# Side-chain replacements in a minibinder against an actinomycete deaminase domain

The starting design was a 68-residue minibinder that laid two helices against a CMP/dCMP-type deaminase domain-containing protein from Actinomycetes. All structures and outcomes here were computed, and none has been tested experimentally.

Target sequence: MSDLDVRPDWDTYFIGIATAVAARGDCCRCRVGAVVVGPDRRIVSTGYNGSYPGGPSCSAGECPRCLSKVPSGTSYEYCVETHAEANALLYADWASCQGSTIYITRSACKDCLKLIKSAGVHRIVYQDHGGVDALQLRSVG

Starting design: MSREERIKERARQIFMNMWKELRENAGNPEAAKEIMESMKSFMRMVFRQLGMPPLPGFSLFSFFRFLQ

This is the structural model for those sequences.
């Protein structure tokens, strides 16, 4: 049969892993997962949305943004939790992040895009409108 | 190294790249402004990760020194 040897491509594979990571997300409004993968296809780091250890918890009702019920994607200045991509990058080995791809179960906001680029990541793969898109961050040079 | 020291080291590396980008865009006021706002947003996120209160008026130069 034609589908006996079907394996997901690398991007589908790692988005699937990021989805599993997202299950730990600590936000009553959404759960996001991120996976940083080196040029050799090895996982460098993972992260899900949540506060630092011992910090305020969205699922415990300690996040003013979630309590205020503002529209999704707005008013992030009231949020006590760190985005999945930031958590993945702040705990990742620096050298291993250079030239990497980050897989995210949601599109990154403008601040996160700059963070990702500044961390040495060259490519973003993310879910958008039920699909998977990619964005190259390396400048032409 | 402690958790806090590891976070500061990663933040230093990321922030130095943001600083480099700011220098490379010094001749473009709109781009420079956008980069500086992202650097301020990053600074706030790092302080949050360290469990530190917001520091109104804390400059990017002070943050540079803090990360050293």
């Amino acid at each position: 049969m034609s589908d006996l040897d079907v394996r997901p491509d690398w991007d589908t594979y790692f988005i699937g892993i990021a989805t599993a990571v997202a299950a730990r997300g600590d936000c009553c409004r959404c759960r996001v997962g991120a996976v940083v993968v080196g040029p050799d296809r090895r996982i460098v780091s993972t992260g899900y949305n949540g506060s630092y250890p011992g910090g305020p918890s969205c699922s415990a009702g300690e996040c003013p943004r979630c309590l205020s019920k503002v529209p999704s994607g707005t008013s992030y200045e009231y949020c006590v939790e760190t985005h999945a991509e930031a958590n993945a990058l702040l705990y990742a080995d620096w050298a291993s992040c250079q030239g990497s791809t980050i897989y995210i179960t949601r599109s990154a906001c403008k601040d996160c895009l700059k963070l990702i680029k500044s961390a040495g990541v060259h490519r973003i793969v993310y879910q958008d409108h039920g699909g998977v898109d990619a964005l190259q961050l390396r400048s032409v040079g | 190294m402690s958790r806090e020291e590891r976070i500061k080291e990663r933040a230093r590396q990321i922030f130095m790249n943001m600083w480099k980008e700011l220098r490379e865009n010094a001749g473009n006021p709109e781009a420079a402004k956008e980069i500086m706002e992202s650097m301020k947003s990053f600074m706030r996120m790092v302080f949050r990760q360290l469990g530190m209160p917001p520091l109104p008026g804390f400059s990017l130069f002070s943050f540079f020194r803090f990360l050293q």

On binder helix 1, Arg3, Ile7, Arg10 and Gln13 ran along the target's Leu90–Trp94 stretch. Ile14 rested against target Leu115, Ser118 and Ala119, Asn17 hydrogen-bonded to the Ser118 backbone, and Glu21 paired with Lys117. On binder helix 2, Ser38, Ser41 and Phe42 met target Lys114, Asp111 and Leu115, respectively, while Met45 and Gln49 lay near Thr82 and Leu90.

## Trial 1. Q49M

Built from the starting design, the Q49M variant was predicted to bind neither more strongly nor more weakly. Binder Gln49 had hydrogen-bonded to target Thr82, Asn87 and Tyr91, whereas methionine packed against Thr82, Leu90 and Tyr91. Nonpolar contact apparently compensated for the lost bonds. The starting design remained the running best.

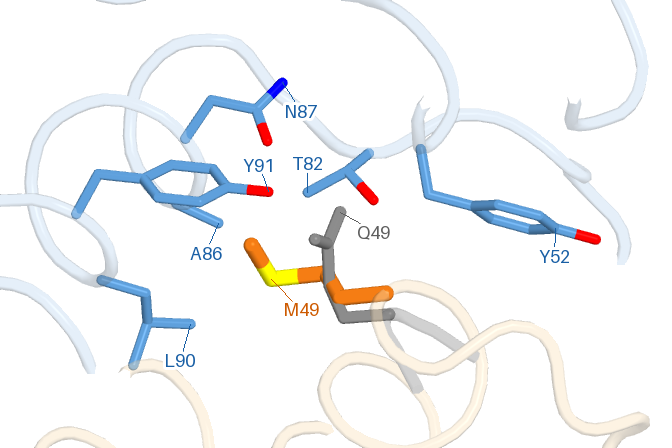
Q49M near target Thr82, Asn87, Leu90 and Tyr91, with the old side chain gray, the new one orange and target residues blue. Here and below, any dashes link polar atoms that lie close in one sampled model; the text goes by what most predictions agree on, which may be fewer bonds.

## Trial 2. I14M

I14M was predicted to make a far looser binder than the running best, and was dropped. Binder Ile14 had nestled against target Leu115, Ser118 and Ala119, but with methionine no reliable binding arrangement emerged. This patch may need a compact, branched side chain rather than a long, flexible one.

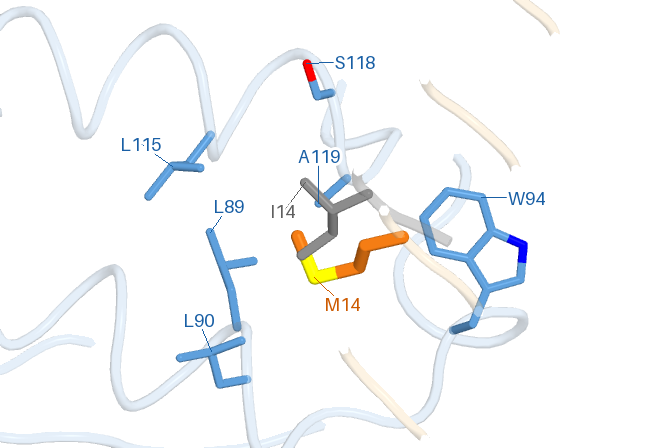
I14M beside target Leu115, Ser118 and Ala119.

## Trial 3. E34R

With E34R, the modelled hold on the target loosened sharply, and the replacement was discarded. Glu34, on binder helix 2, had made no consistent target contact, and the variant could not be placed with confidence. The contacts did not explain this, although arginine might be repelled by nearby target Lys114.

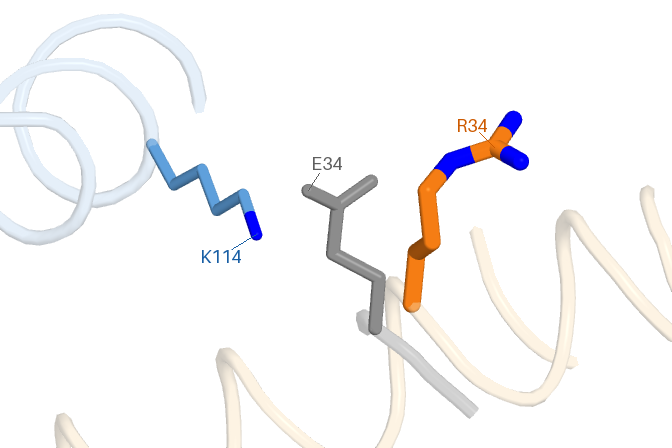
E34R near target Lys114.

## Trial 4. M45D

The M45D variant gained predicted affinity and became the running best. Met45, on binder helix 2, had packed against target Thr82, Ala86 and Leu90. Aspartate gave up Leu90 but added a hydrogen bond to His83 and a backbone hydrogen bond with Thr82, suggesting that this edge of the site suits a short polar group. Binder Met18 also shifted from target Ser118 to Lys114, which binder Ile35 now touched too.

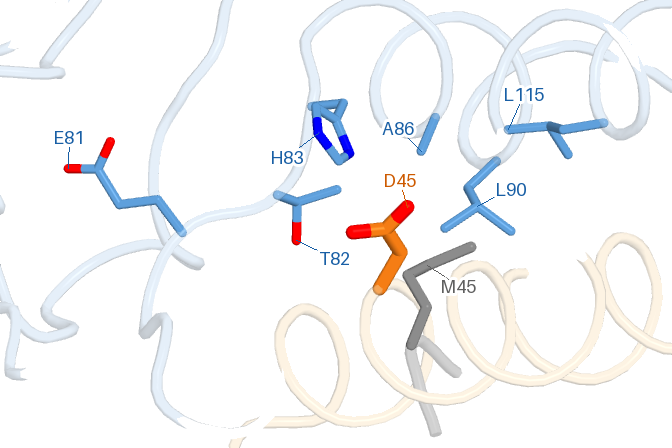
M45D among target Thr82, His83, Ala86 and Leu90.

## Trial 5. I14M and E24Q

With I14M and E24Q, the binder was predicted to hold the target far less firmly, and neither was kept. On binder helix 1, Ile14 had contacted target Trp94, Leu115, Ser118 and Ala119, while Glu24 had no stable partner. The resulting complex was uncertain. I14M had been damaging alone, so it probably sufficed to explain the loss.

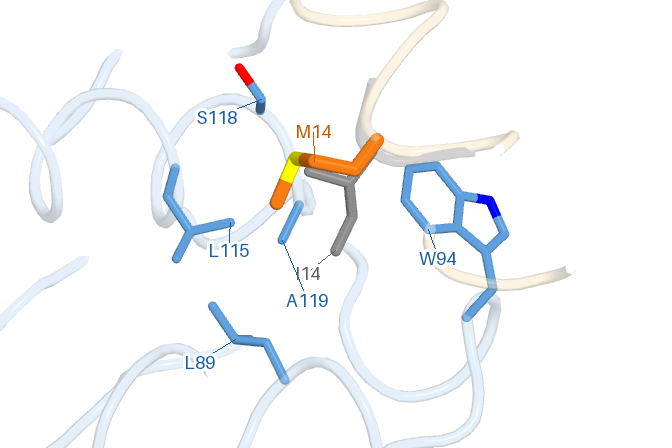
I14M near target Trp94, Leu115 and Ser118, with the variant superimposed on the earlier design's pose.

## Trial 6. S41Y and V46Y

The variant carrying S41Y and V46Y was computed to be a much weaker binder and was set aside. On binder helix 2, Ser41 had lain against target Asp111 and Val46 against Leu90. The double tyrosine variant had no dependable placement. Either ring could have crowded the interface, but their effects were not separated.

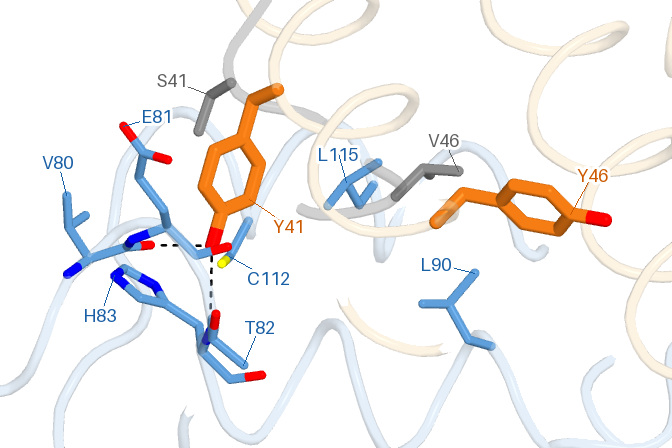
S41Y and V46Y near target Thr82, His83, Leu90 and Leu115.

## Trial 7. I7L and E37K

I7L with E37K likely made the binder looser in the prediction, so the running best stood. Binder Leu7 kept isoleucine's contact with target Tyr91, and Lys37 formed a salt bridge with Asp111, which glutamate had only grazed. However, binder Arg10 and Gln49 both lost contact with target Leu90. That lost packing may have outweighed the new charge pairing, though neither replacement could be singled out.

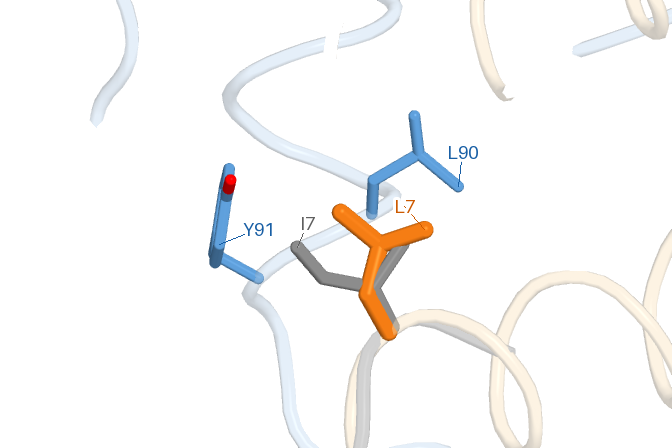
I7L beside target Leu90 and Tyr91.

## Trial 8. E37D

With E37D, the predicted hold was essentially unchanged, and the replacement was not adopted. Like glutamate, aspartate at this helix 2 position only brushed target Asp111. Binder Asp45 lost its backbone hydrogen bond with target Thr82, and binder Arg48 its packing against Glu81, at no evident cost.

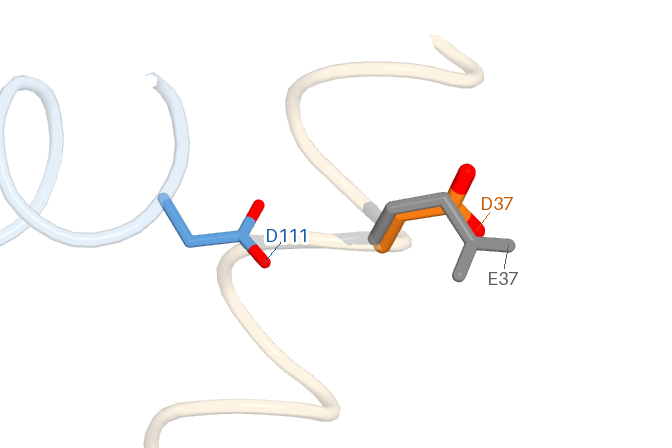
E37D near target Asp111.

## Trial 9. K20R and E24S

The variant with K20R and E24S kept about the same predicted affinity and was not carried forward. Binder Lys20 had marginal contact with target Gly141, while Arg20, Glu24 and Ser24 had no lasting contact. These helix 1 positions seemed too peripheral to matter much here.

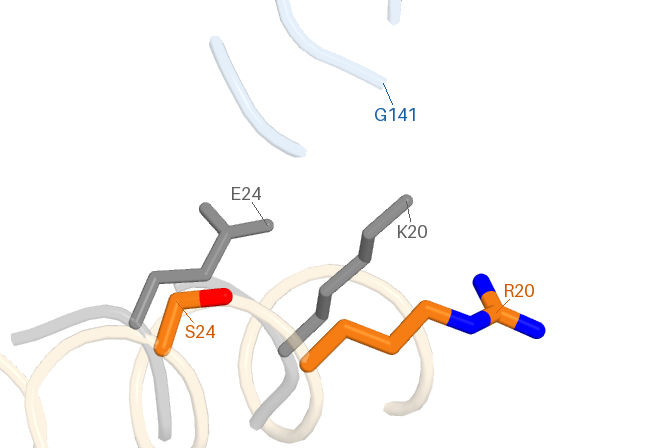
K20R and E24S near target Gly141.

## Trial 10. R10Q

With R10Q, the binder was predicted to hold the target more firmly, and this variant became the running best. Arg10, on binder helix 1, had hydrogen-bonded to the backbone of target Leu90, Tyr91 and Ala92. Glutamine instead bonded to the backbone of Leu89, Ala92 and Trp94, and packed against Leu90 and Trp94. Its shorter amide side chain, which can both donate and accept hydrogen bonds, plausibly matched this helix-loop junction better.

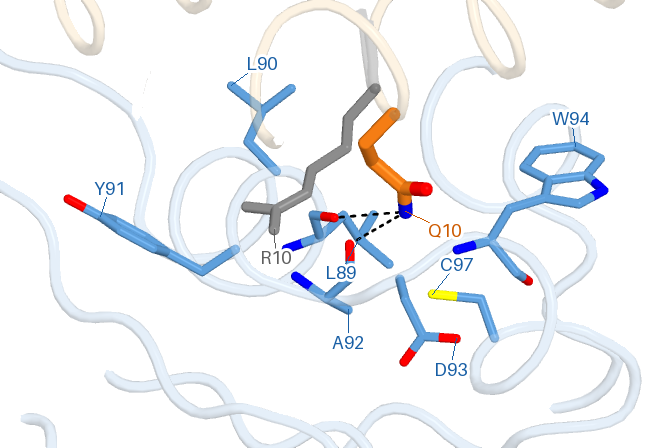
R10Q beside target Leu89, Leu90, Ala92 and Trp94.

## Trial 11. I35V

Made from the new running best, the I35V variant was predicted to bind about equally well and was not retained. Ile35, on binder helix 2, had leaned on target Lys114, which the shorter valine scarcely reached. That contact apparently contributed little.

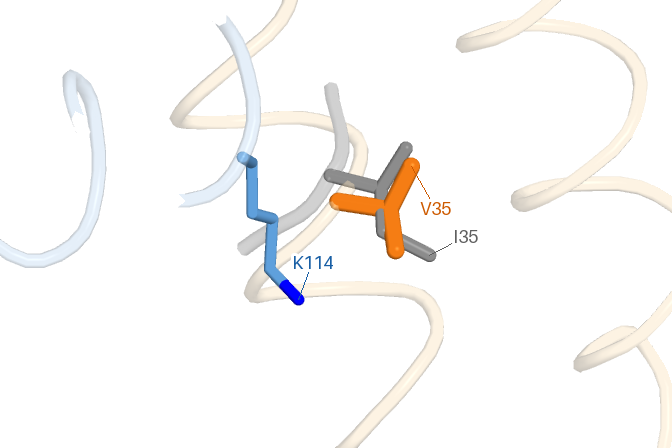
I35V beside target Lys114.

## Trial 12. A11W and I14Y

A11W with I14Y gave a far looser binder in the model, and both were dropped. On binder helix 1, Ala11 had just reached target Leu90, and Ile14 had packed against Leu115, Ser118 and Ala119. No trustworthy complex emerged with the aromatic pair. Overcrowding was plausible, but could not be assigned to either ring.

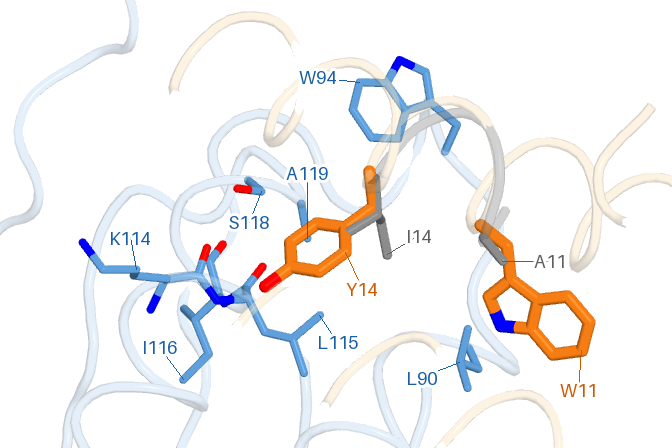
A11W and I14Y near target Leu90, Leu115 and Ser118, with the variant superimposed on the earlier design's pose.

## Trial 13. N17F

With N17F, the computed hold loosened greatly, leaving the running best in place. Asn17, on binder helix 1, had packed against target Ser118 and hydrogen-bonded to its backbone. The variant's position on the target was unresolved. A phenyl ring cannot supply that bond and may also have been too bulky.

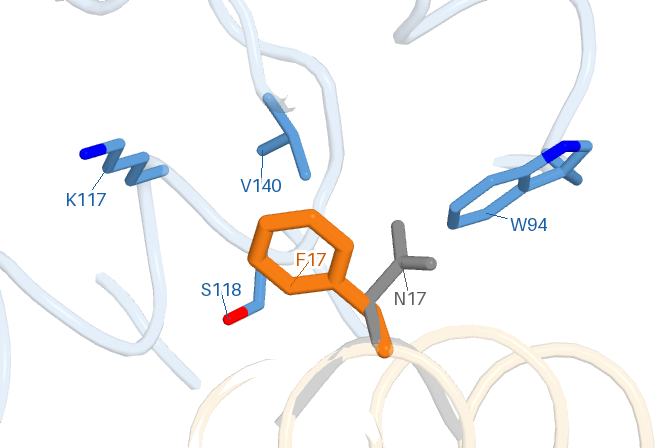
N17F near target Trp94, Lys117 and Ser118, with the variant superimposed on the earlier design's pose.

## Trial 14. R48K

The R48K variant roughly kept its predicted affinity and was not taken forward. Arg48, on binder helix 2, had hydrogen-bonded to the backbone of target Tyr76 and Cys79. Lysine bonded to the backbone of Cys79 and Glu81 and touched Val80. Either long, positive donor seemed able to serve this loop.

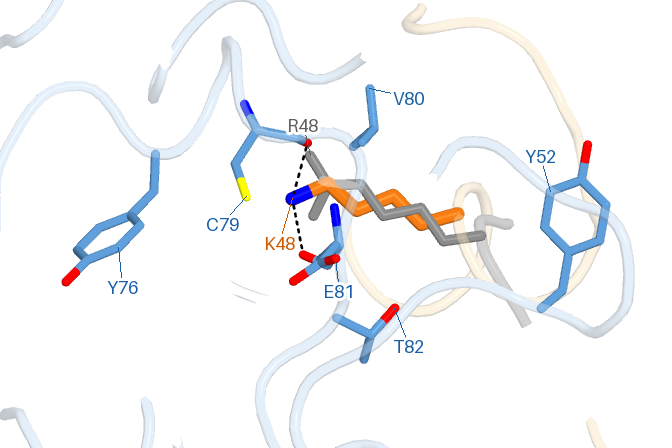
R48K near target Tyr76, Cys79, Val80 and Glu81.

## Trial 15. E21L and Q49V

With E21L and Q49V, the binder was expected to hold the target more firmly, and both entered the running best. At binder position 21, a salt bridge with target Lys114 gave way to faint contacts with Lys114, Lys117, Ser118 and Val140. Binder Val49 lost glutamine's hydrogen bonds to Asn87 and Tyr91 but packed against Thr82, Leu90 and Tyr91.

Helix 1 also gained contacts, from Asn17 to target Val140, Met18 to Leu115, and Glu24 to the Gly141 backbone. Better nonpolar packing may have helped, but neither replacement was tested alone, and methionine at position 49 had been neutral.

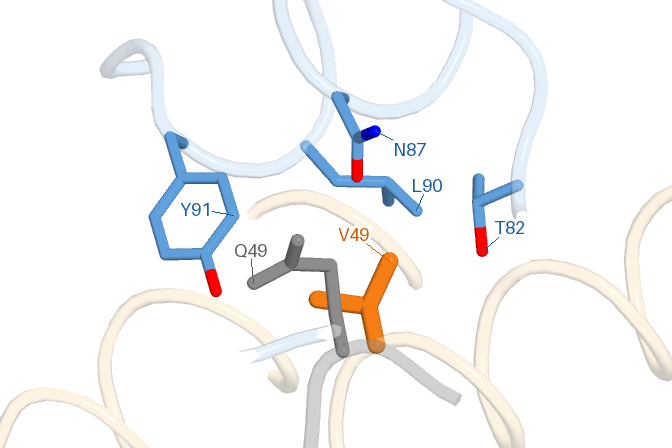
Q49V among target Thr82, Asn87, Leu90 and Tyr91.

## Trial 16. Q13N and F64E

The variant with Q13N and F64E was predicted to be a much weaker binder and was rejected. Binder Gln13 had rested on target Trp94, while Phe64, on helix 3, had no regular target contact. The variant could not be confidently positioned. Shortening residue 13 might have cost Trp94 contact, or a charge at 64 might have disturbed the binder's own fold.

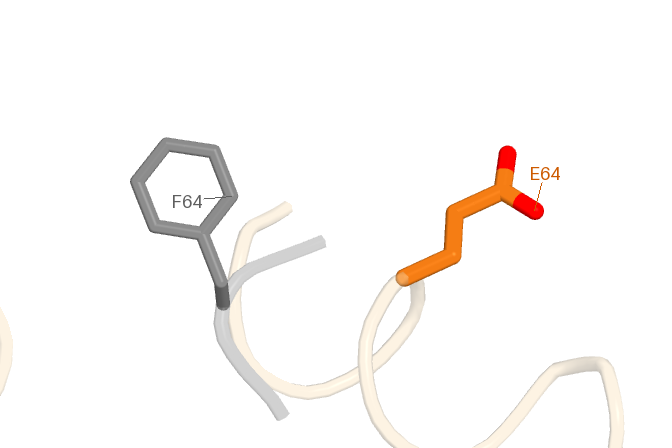
F64E, with the variant superimposed on the earlier design's pose and no target residue close enough to draw.

## Trial 17. G51N

G51N likely left modelled binding neither tighter nor looser, and the running best was unchanged. In the binder loop after helix 2, asparagine packed against target Tyr52, which glycine had only skimmed. This outlying contact brought no evident benefit.

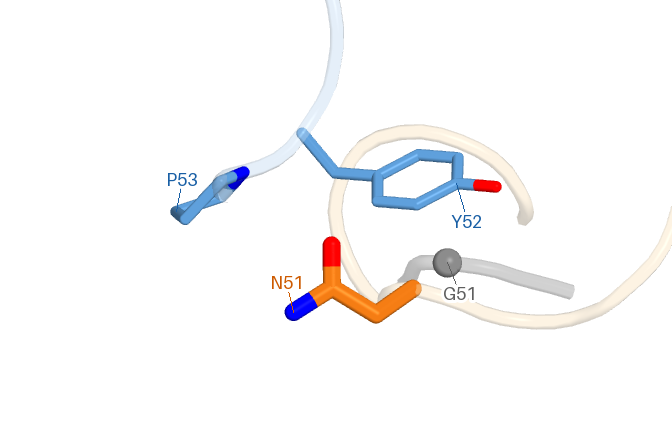
G51N near target Tyr52 and Pro53.

## The final design

The best design carried R10Q, E21L, M45D and Q49V. It was predicted to bind far better than the starting design, with a confidently modelled interface.

Final design: MSREERIKEQARQIFMNMWKLLRENAGNPEAAKEIMESMKSFMRDVFRVLGMPPLPGFSLFSFFRFLQ

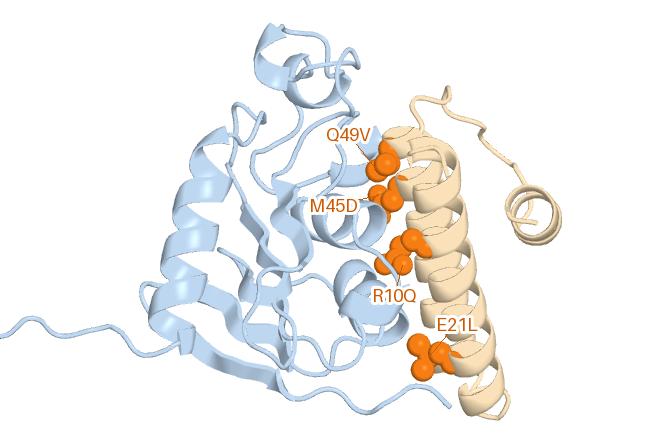
The final complex, with the target pale blue, the binder pale orange and side chains that differ from the start as orange spheres.

## What the predictions favor

The predictions favored a compact nonpolar center flanked by well-fitted polar groups. Binder Ile14, Phe42 and Val46 together covered the target surface around Leu90 and Leu115, and every variant that replaced Ile14 fared far worse. Beside this center, the target backbone favored amides: glutamine at binder position 10 for Leu89, Ala92 and Trp94, and asparagine at 17 for Ser118.

On helix 2, aspartate was preferred to methionine at position 45, near target Thr82 and Ala86. Glutamate was preferred to arginine at 34 and formed a salt bridge with target Lys114 in the final complex. Position 48 accepted either arginine or lysine, and leucine at 21 and valine at 49 were favored as a pair.

The predictions argued against methionine at 14, a positive charge at 34, and the aromatic replacements tried at 17 and in pairs at 11/14 and 41/46. They also disfavored Q13N with F64E, and I7L with E37K despite its new salt bridge. An added contact alone did not ensure better predicted binding.